# Mutating an antibody Fv against CyaY

The target was the iron-sulfur cluster assembly protein CyaY from Azotobacter vinelandii.

Target sequence: MSLTEARFHELIDDLQQNVEDVFEDSDLDVDLENSAGVLSVRFENGSQLILSRQEPLRQLWLAARSGGFHFDYDEAGGRWICDASGDSLGELLARVTLEQIGEELEFPEL

Starting Fv, numbered sequentially along each chain: VH: QVTLVESGGGVVQPGRSLRLSCAFSGFSLSTSGMGVGWIRQAPGKGLEWVAHIYWEDDKYYNPALKSRFTISRDNSKNTLYLQMNSLRAEDTAVYFCARIYFGSDFLFDYWGQGTTVTVSS VL: DIQMTQSPSFLSASVGDRVSITCKASQDIRRYVAWYQQKPGKAPKLLIYYASYLQSGVPDRFSGSGSGTDFTLTISSLQPEDFATYYCQQYYSWPYTFGQGTKLEIK

This is the structural model for those sequences.
Amino acid sequence: MSLTEARFHELIDDLQQNVEDVFEDSDLDVDLENSAGVLSVRFENGSQLILSRQEPLRQLWLAARSGGFHFDYDEAGGRWICDASGDSLGELLARVTLEQIGEELEFPEL
Amino acid sequence: QVTLVESGGGVVQPGRSLRLSCAFSGFSLSTSGMGVGWIRQAPGKGLEWVAHIYWEDDKYYNPALKSRFTISRDNSKNTLYLQMNSLRAEDTAVYFCARIYFGSDFLFDYWGQGTTVTVSS
Amino acid sequence: DIQMTQSPSFLSASVGDRVSITCKASQDIRRYVAWYQQKPGKAPKLLIYYASYLQSGVPDRFSGSGSGTDFTLTISSLQPEDFATYYCQQYYSWPYTFGQGTKLEIK
């Protein structure tokens, strides 16, 4: 893997800020908390999304109602890619948000 | 403390039905990221996934068992059920109830002690 | 279905030994492997998830490694309470499947 520790954390910080911005710019009532590098999104219905960083693996982890998803950064594409399905993080965030709260949100290239 | 207690096992003839129950405490199935399921173990054999249910009532079955087994729950009693129809000798096993938790990557983190089902003439 | 094949099926060891149990998947499952411990007459207990992450409350003498198709559970210094049967499990794709088990007994 070619990611340095510093670049990995920069990439994770950037994606977490983009995700926060999507939810903050929406009309949705969500509780956003970023603590110790872990982003938690809690919806009104009590469900949540959790985005955490796994530095030794250089991975982003997403916990959602439908499961746990693990992402590697694709340097060539500039996106985070699920190691099991091949979905981008943006595609998967849109899907799990729709599944959990019935809302269609657009996420940037992540 | 999380506990799960299975009941309803026994000796039955092939072709009959049996309903298993699992009473659980220390968590609520209505909490997001929770699930409960059934895993079985035939005598001297390994573990086999039977079925599980998530907090939103999404249900998943082992394809080999789906036609005969139905998972359900009663939230007012904190109880999980497994309806087993058209029982066969190969269904003889200890049936475990187990919790699924998102914090353990949606794996079975707490298990009951199991209830024994014996299908024989 | 993804088959999980454990080796050895049976292992005899002494207290204080370092032991390793392997699990081979029939296809690439990335790191989607869990390990369980089961003592006679008791339910399984989750030890390891995502190939190498220790479940809460599990002693750190247990460790897991591997990716792709080959996975290993290691006990660094065997204790009397570790004599049990160990199962690997894949959760890469449905249906989830278990290995056939490795029985660890005292020498």

All structures and binding outcomes here were predicted by computation rather than measured.

Trial 1. VH Phe106 to Leu was combined with VL Tyr49 to Gln. The variant was predicted to bind CyaY just as poorly as the starting Fv. The mutations removed aromatic rings from CDR-H3 and the VL framework, but neither Fv could be placed reliably on the target, leaving no contacts to compare. The starting Fv remained the working design.

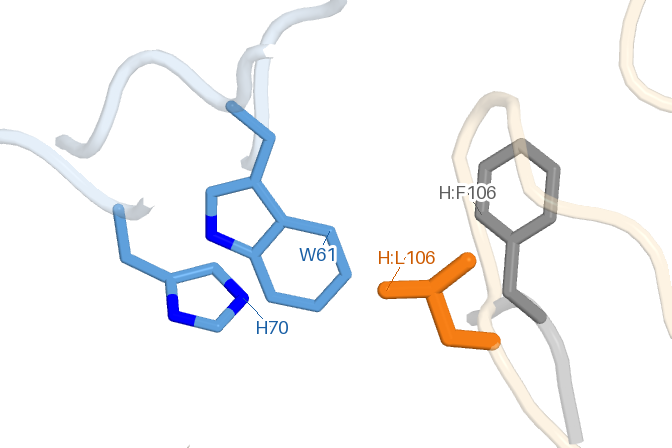
VH Phe106 to Leu, with the old binder overlaid on the new pose, showing the old side chain in gray, the new in orange, and target Trp61 and His70 in blue. These views use one predicted model apiece and draw its polar contacts as dashes; the description keeps to bonds found in a majority of the models.

Trial 2. VH Phe102 to Tyr came with VL Arg30 to Lys, Trp94 to Tyr and Tyr96 to Trp. Relative to the working design, these mutations made a better predicted binder. All were conservative exchanges, spread over CDR-H3, CDR-L1 and CDR-L3. The pose remained uncertain, so no contact or single mutation could be credited. All four were kept.

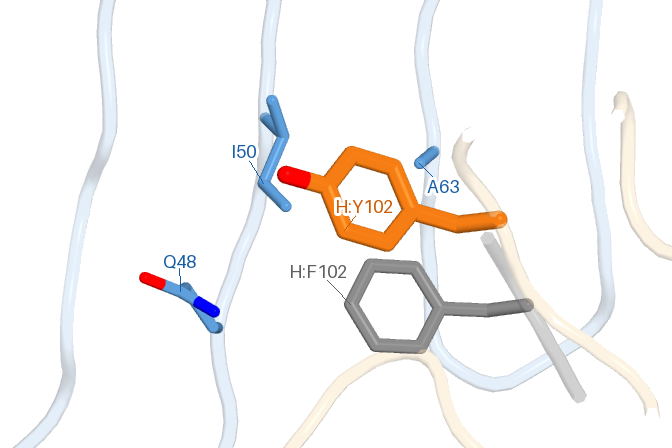
VH Phe102 to Tyr, with target Gln48, Ile50 and Ala63.

Trial 3. Given VH Glu56 to Asp in CDR-H2, the Fv was expected to bind worse. Aspartate kept the negative charge on a shorter side chain, so reach may have mattered, although there was no dependable pose to support that idea. Glu56 stayed.

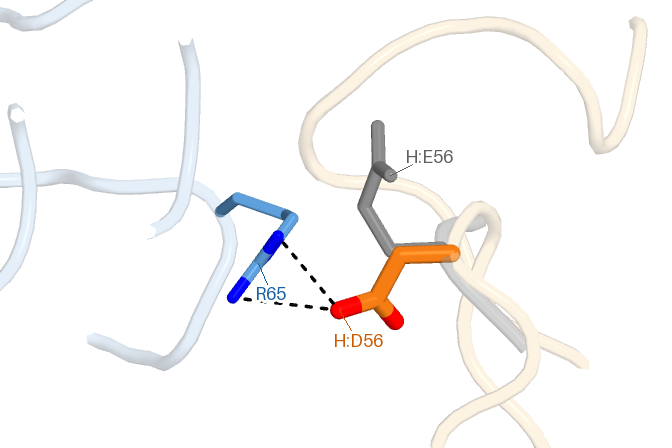
VH Glu56 to Asp near target Arg65, with the old binder overlaid on the new pose.

Trial 4. The VH Tyr102 to Trp variant was predicted to bind better. Where the pose had been uncertain, this CDR-H3 residue now rested against Ile50 and Ala63 on the target's strands. The larger indole ring plausibly covered this nonpolar patch well enough to anchor the loop. Trp102 was carried forward.

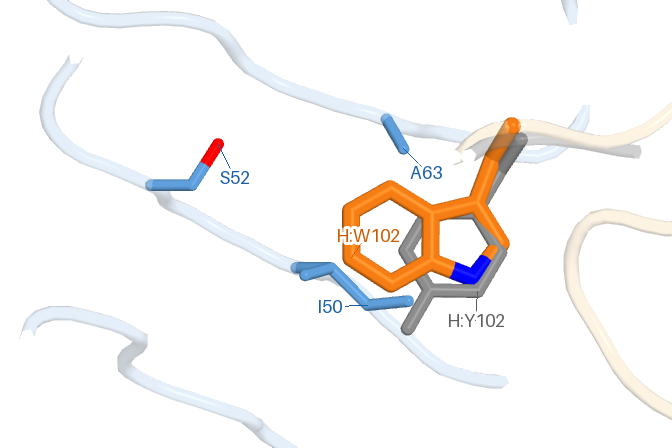
VH Tyr102 to Trp, with target Ile50, Ser52 and Ala63.

Trial 5. Compared with the working design, VH Asp105 to His in CDR-H3 probably made a poorer binder, according to the prediction. Aspartate had lain against target Trp61 and His70 and hydrogen-bonded to the latter. Histidine instead met target Ala36 and Val38 in a different pose, suggesting that the small acidic side chain had helped hold the earlier arrangement. Asp105 was retained.

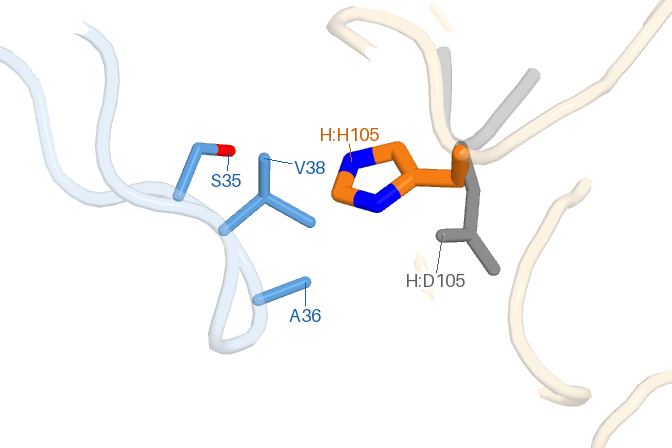
VH Asp105 to His near target Ser35, Ala36 and Val38, with the old binder overlaid on the new pose.

Trial 6. With VL Lys30 to His in CDR-L1, the Fv was expected to bind far worse. Lysine had only grazed target Asp83, yet with histidine the complex could no longer be modeled reliably. A flexible, positive side chain may have suited that acidic neighbor better than a mostly neutral ring, though so faint a contact hardly explained the size of the loss. Lys30 stayed.

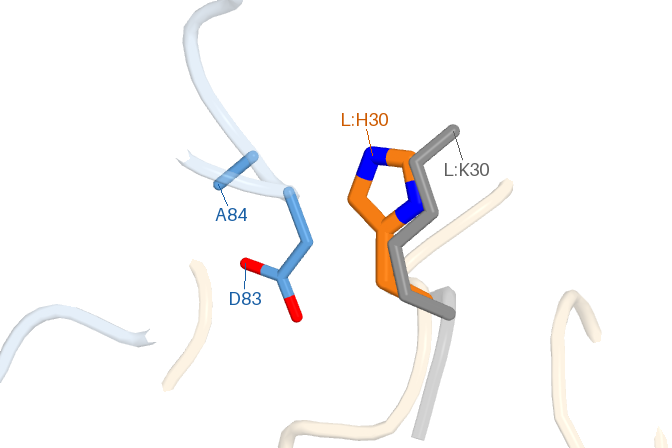
VL Lys30 to His, with target Asp83 and Ala84.

Trial 7. The VH Ser104 to Asn variant was computed to bind better. Neither side chain made a persistent contact with CyaY, so the contacts offered no explanation. An effect on the shape of CDR-H3, between VH Trp102 and Asp105, was one possibility. Asn104 joined the working design.

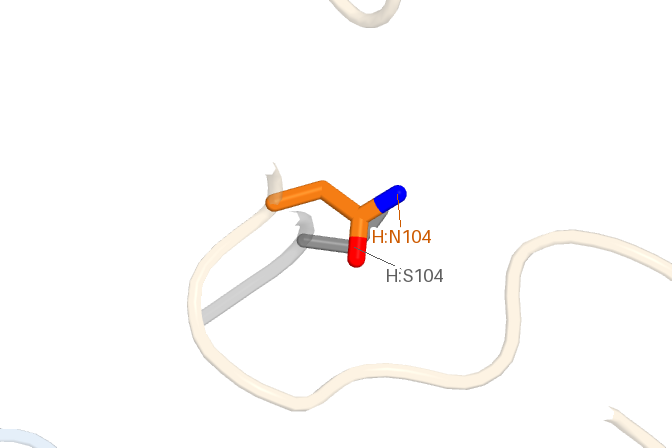
VH Ser104 to Asn, with no target residue close enough to draw.

Trial 8. VH Glu56 to Asp, VH Trp102 to Tyr and VL Tyr53 to Ile together made a poorer predicted binder than the working design. VH Asp56 preserved a salt bridge to target Arg65 but lost glutamate's hydrogen bond and packing with target Ser47. VH Tyr102 still covered target Ile50 and Ala63 but missed Val38, which tryptophan had by then reached. In CDR-L2, VL Tyr53 had spanned target Gln54, Pro56, Leu57 and Trp61, whereas isoleucine met only Trp61. Nearby contacts shifted too, and VH Asp58 lost its salt bridge to target Arg65. Each smaller side chain thus reached less of the target, and any could have contributed. None was kept.

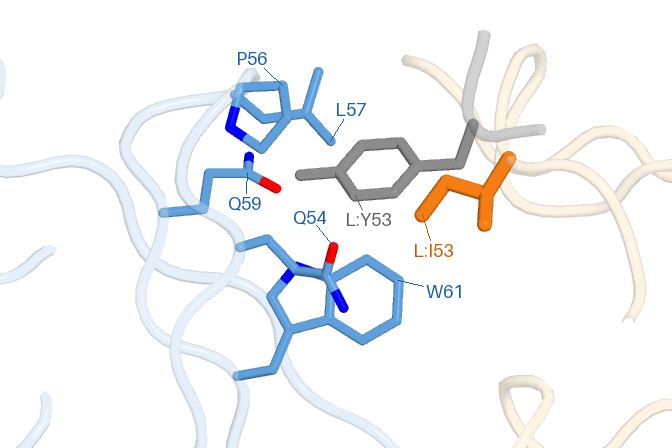
VL Tyr53 to Ile, with target Gln54, Pro56, Leu57, Gln59 and Trp61.

Trial 9. Given VH Gly33 to Ala, Met34 to Val, Tyr101 to Glu and Gly103 to Ser, the Fv was expected to bind better. None of these CDR-H1 and CDR-H3 positions had touched CyaY consistently, and afterward only Ala33 brushed target Gln48 and Ile50. VH Trp55 traded target Ala64 for Ser47, while VH Glu56 lost its hydrogen bond to target Ser47 and its packing against Arg65. Replacing two glycines may have stiffened the loops, but the contacts gave no clear cause. All four mutations were carried forward.

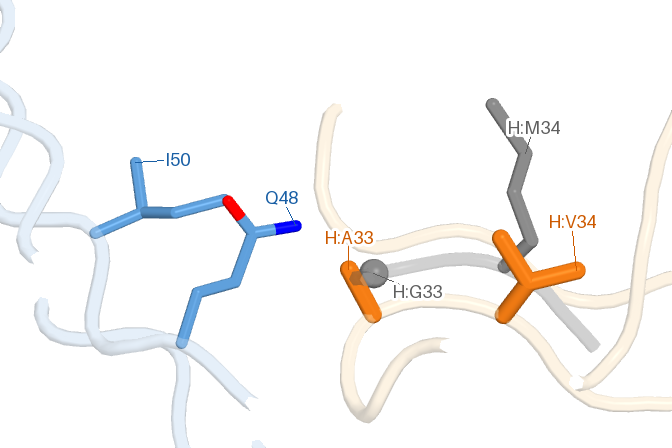
VH Gly33 to Ala and Met34 to Val, with target Gln48 and Ile50.

Trial 10. The variant with VH Ser32 to Asp, Ala64 to Ser and Glu101 to Tyr was predicted to bind worse. In CDR-H1, Ser32 had skimmed target Gln48, and aspartate formed a salt bridge with target Arg42. VH positions 64, in the framework, and 101 had no lasting contact before or after. VH Thr31 gained a backbone hydrogen bond to target Gln48, but VH Asp58 lost its salt bridge to target Arg65, and VL Arg31 and Tyr50 lost packing against target Leu57 and Gln59, respectively. The gains apparently did not repay these losses, and the set was dropped.

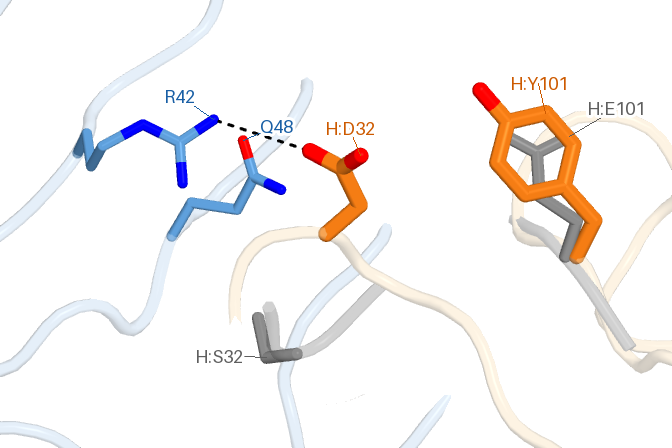
VH Ser32 to Asp and Glu101 to Tyr, with target Arg42 and Gln48 and the old binder overlaid on the new pose.

Trial 11. Relative to the working design, VH Ala33 to Val, VH Glu101 to Thr and VL Tyr94 to Thr made a roughly equivalent predicted binder. Valine settled against target Ile50, which alanine had only brushed, while the other two positions still had no regular target contact. The closer nonpolar fit brought no net benefit in this combination, and the working design was unchanged.

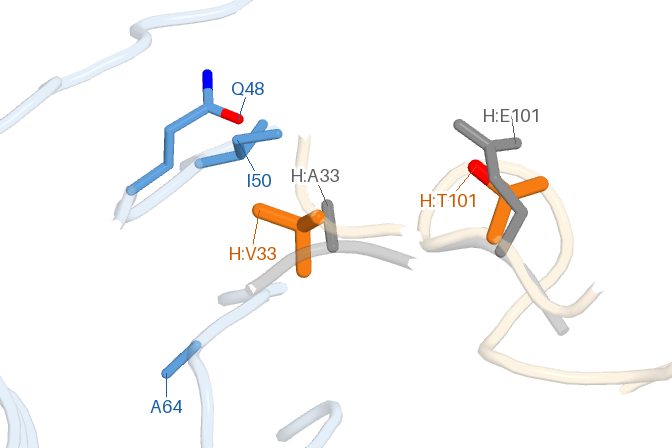
VH Ala33 to Val and Glu101 to Thr, with target Gln48, Ile50 and Ala64.

Trial 12. With VH Glu101 to Tyr, VH Ser103 to Gln and VL Tyr94 to Thr, the Fv was expected to bind worse. None of these loop residues engaged CyaY steadily in either form, and VH Glu56 even gained a salt bridge to target Arg65. The contacts did not account for the decline. The set was discarded.

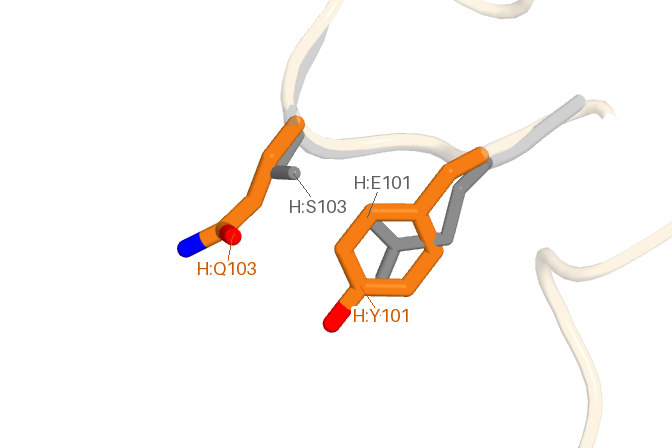
VH Glu101 to Tyr and Ser103 to Gln, with no target residue close enough to draw.

Trial 13. The variant with VH Thr31 to Asp, Ala64 to Ser and Glu101 to Tyr was predicted to bind about equally well. In CDR-H1, Thr31 had lightly touched target Arg42 and Gln48, and aspartate hydrogen-bonded to Gln48. The other two mutations, again without lasting contacts, were shared with trial 10, which suggested that aspartate was better tolerated at VH position 31 than at 32. Nothing was carried forward.

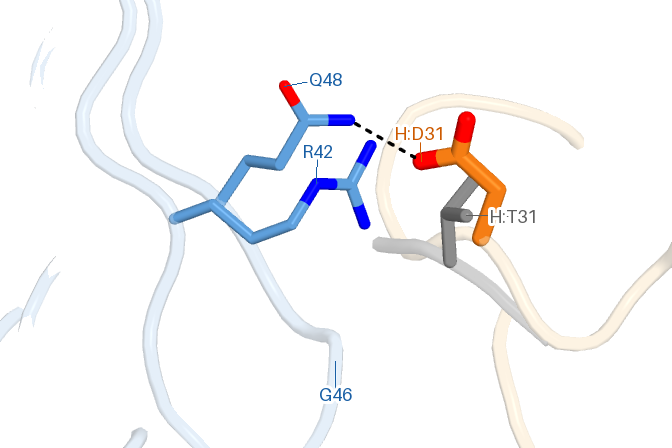
VH Thr31 to Asp, with target Arg42, Gly46 and Gln48.

Trial 14. VH Thr31 to Asp, His52 to Leu, Glu101 to Thr and Ser103 to Gln were combined with VL Tyr94 to Thr. They made a slightly better predicted binder than the working design. Here VH Asp31, like threonine, only grazed target Arg42 and Gln48. The other positions, including VH 52 in CDR-H2, had no persistent contact before or after, so the small gain went unexplained. All five were kept.

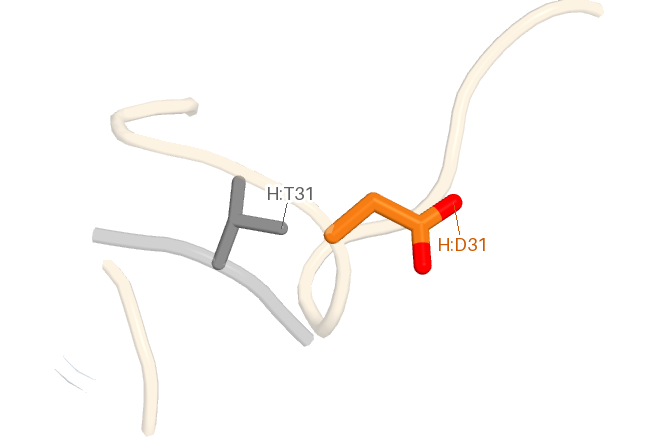
VH Thr31 to Asp, with the old binder overlaid on the new pose and no target residue close enough to draw.

The design from trial 14 was the best overall, with a confidently modeled interface and far better predicted binding than the starting Fv.

Final Fv: VH: QVTLVESGGGVVQPGRSLRLSCAFSGFSLSDSAVGVGWIRQAPGKGLEWVALIYWEDDKYYNPALKSRFTISRDNSKNTLYLQMNSLRAEDTAVYFCARITWQNDFLFDYWGQGTTVTVSS VL: DIQMTQSPSFLSASVGDRVSITCKASQDIKRYVAWYQQKPGKAPKLLIYYASYLQSGVPDRFSGSGSGTDFTLTISSLQPEDFATYYCQQYYSTPWTFGQGTKLEIK

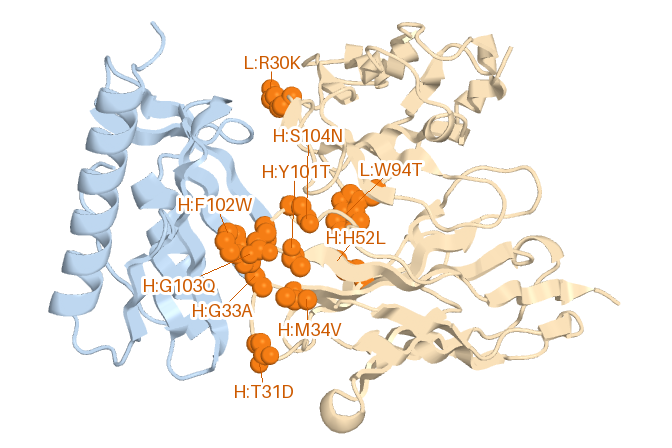
The final complex, with CyaY in pale blue, the Fv in pale orange and side chains that differ from the start as orange spheres.

Against CyaY, the predictions favored broad aromatic side chains supported by a few acidic ones. The clearest preference was tryptophan at VH 102, covering target Val38, Ile50 and Ala63. Beside it, VH Phe106 lay over target Ala63, Gly67 and Gly68, and VH Asp105 hydrogen-bonded to target His70. VL Tyr49, Tyr50 and Tyr53 gathered around target Trp61, while VL Tyr32 and Tyr50 hydrogen-bonded to target Asp83. VH Tyr54, Trp55 and Asp58 met target Arg65 with rings and a complementary charge. Most of these residues were never varied alone, so their roles were inferred from the final model.

The predictions also favored Lys over His at VL 30, Glu over Asp at VH 56, and Asn over Ser at VH 104. They argued against shrinking several contact residues at once, probably against histidine at VH 105, and against adding a salt bridge at the expense of established contacts.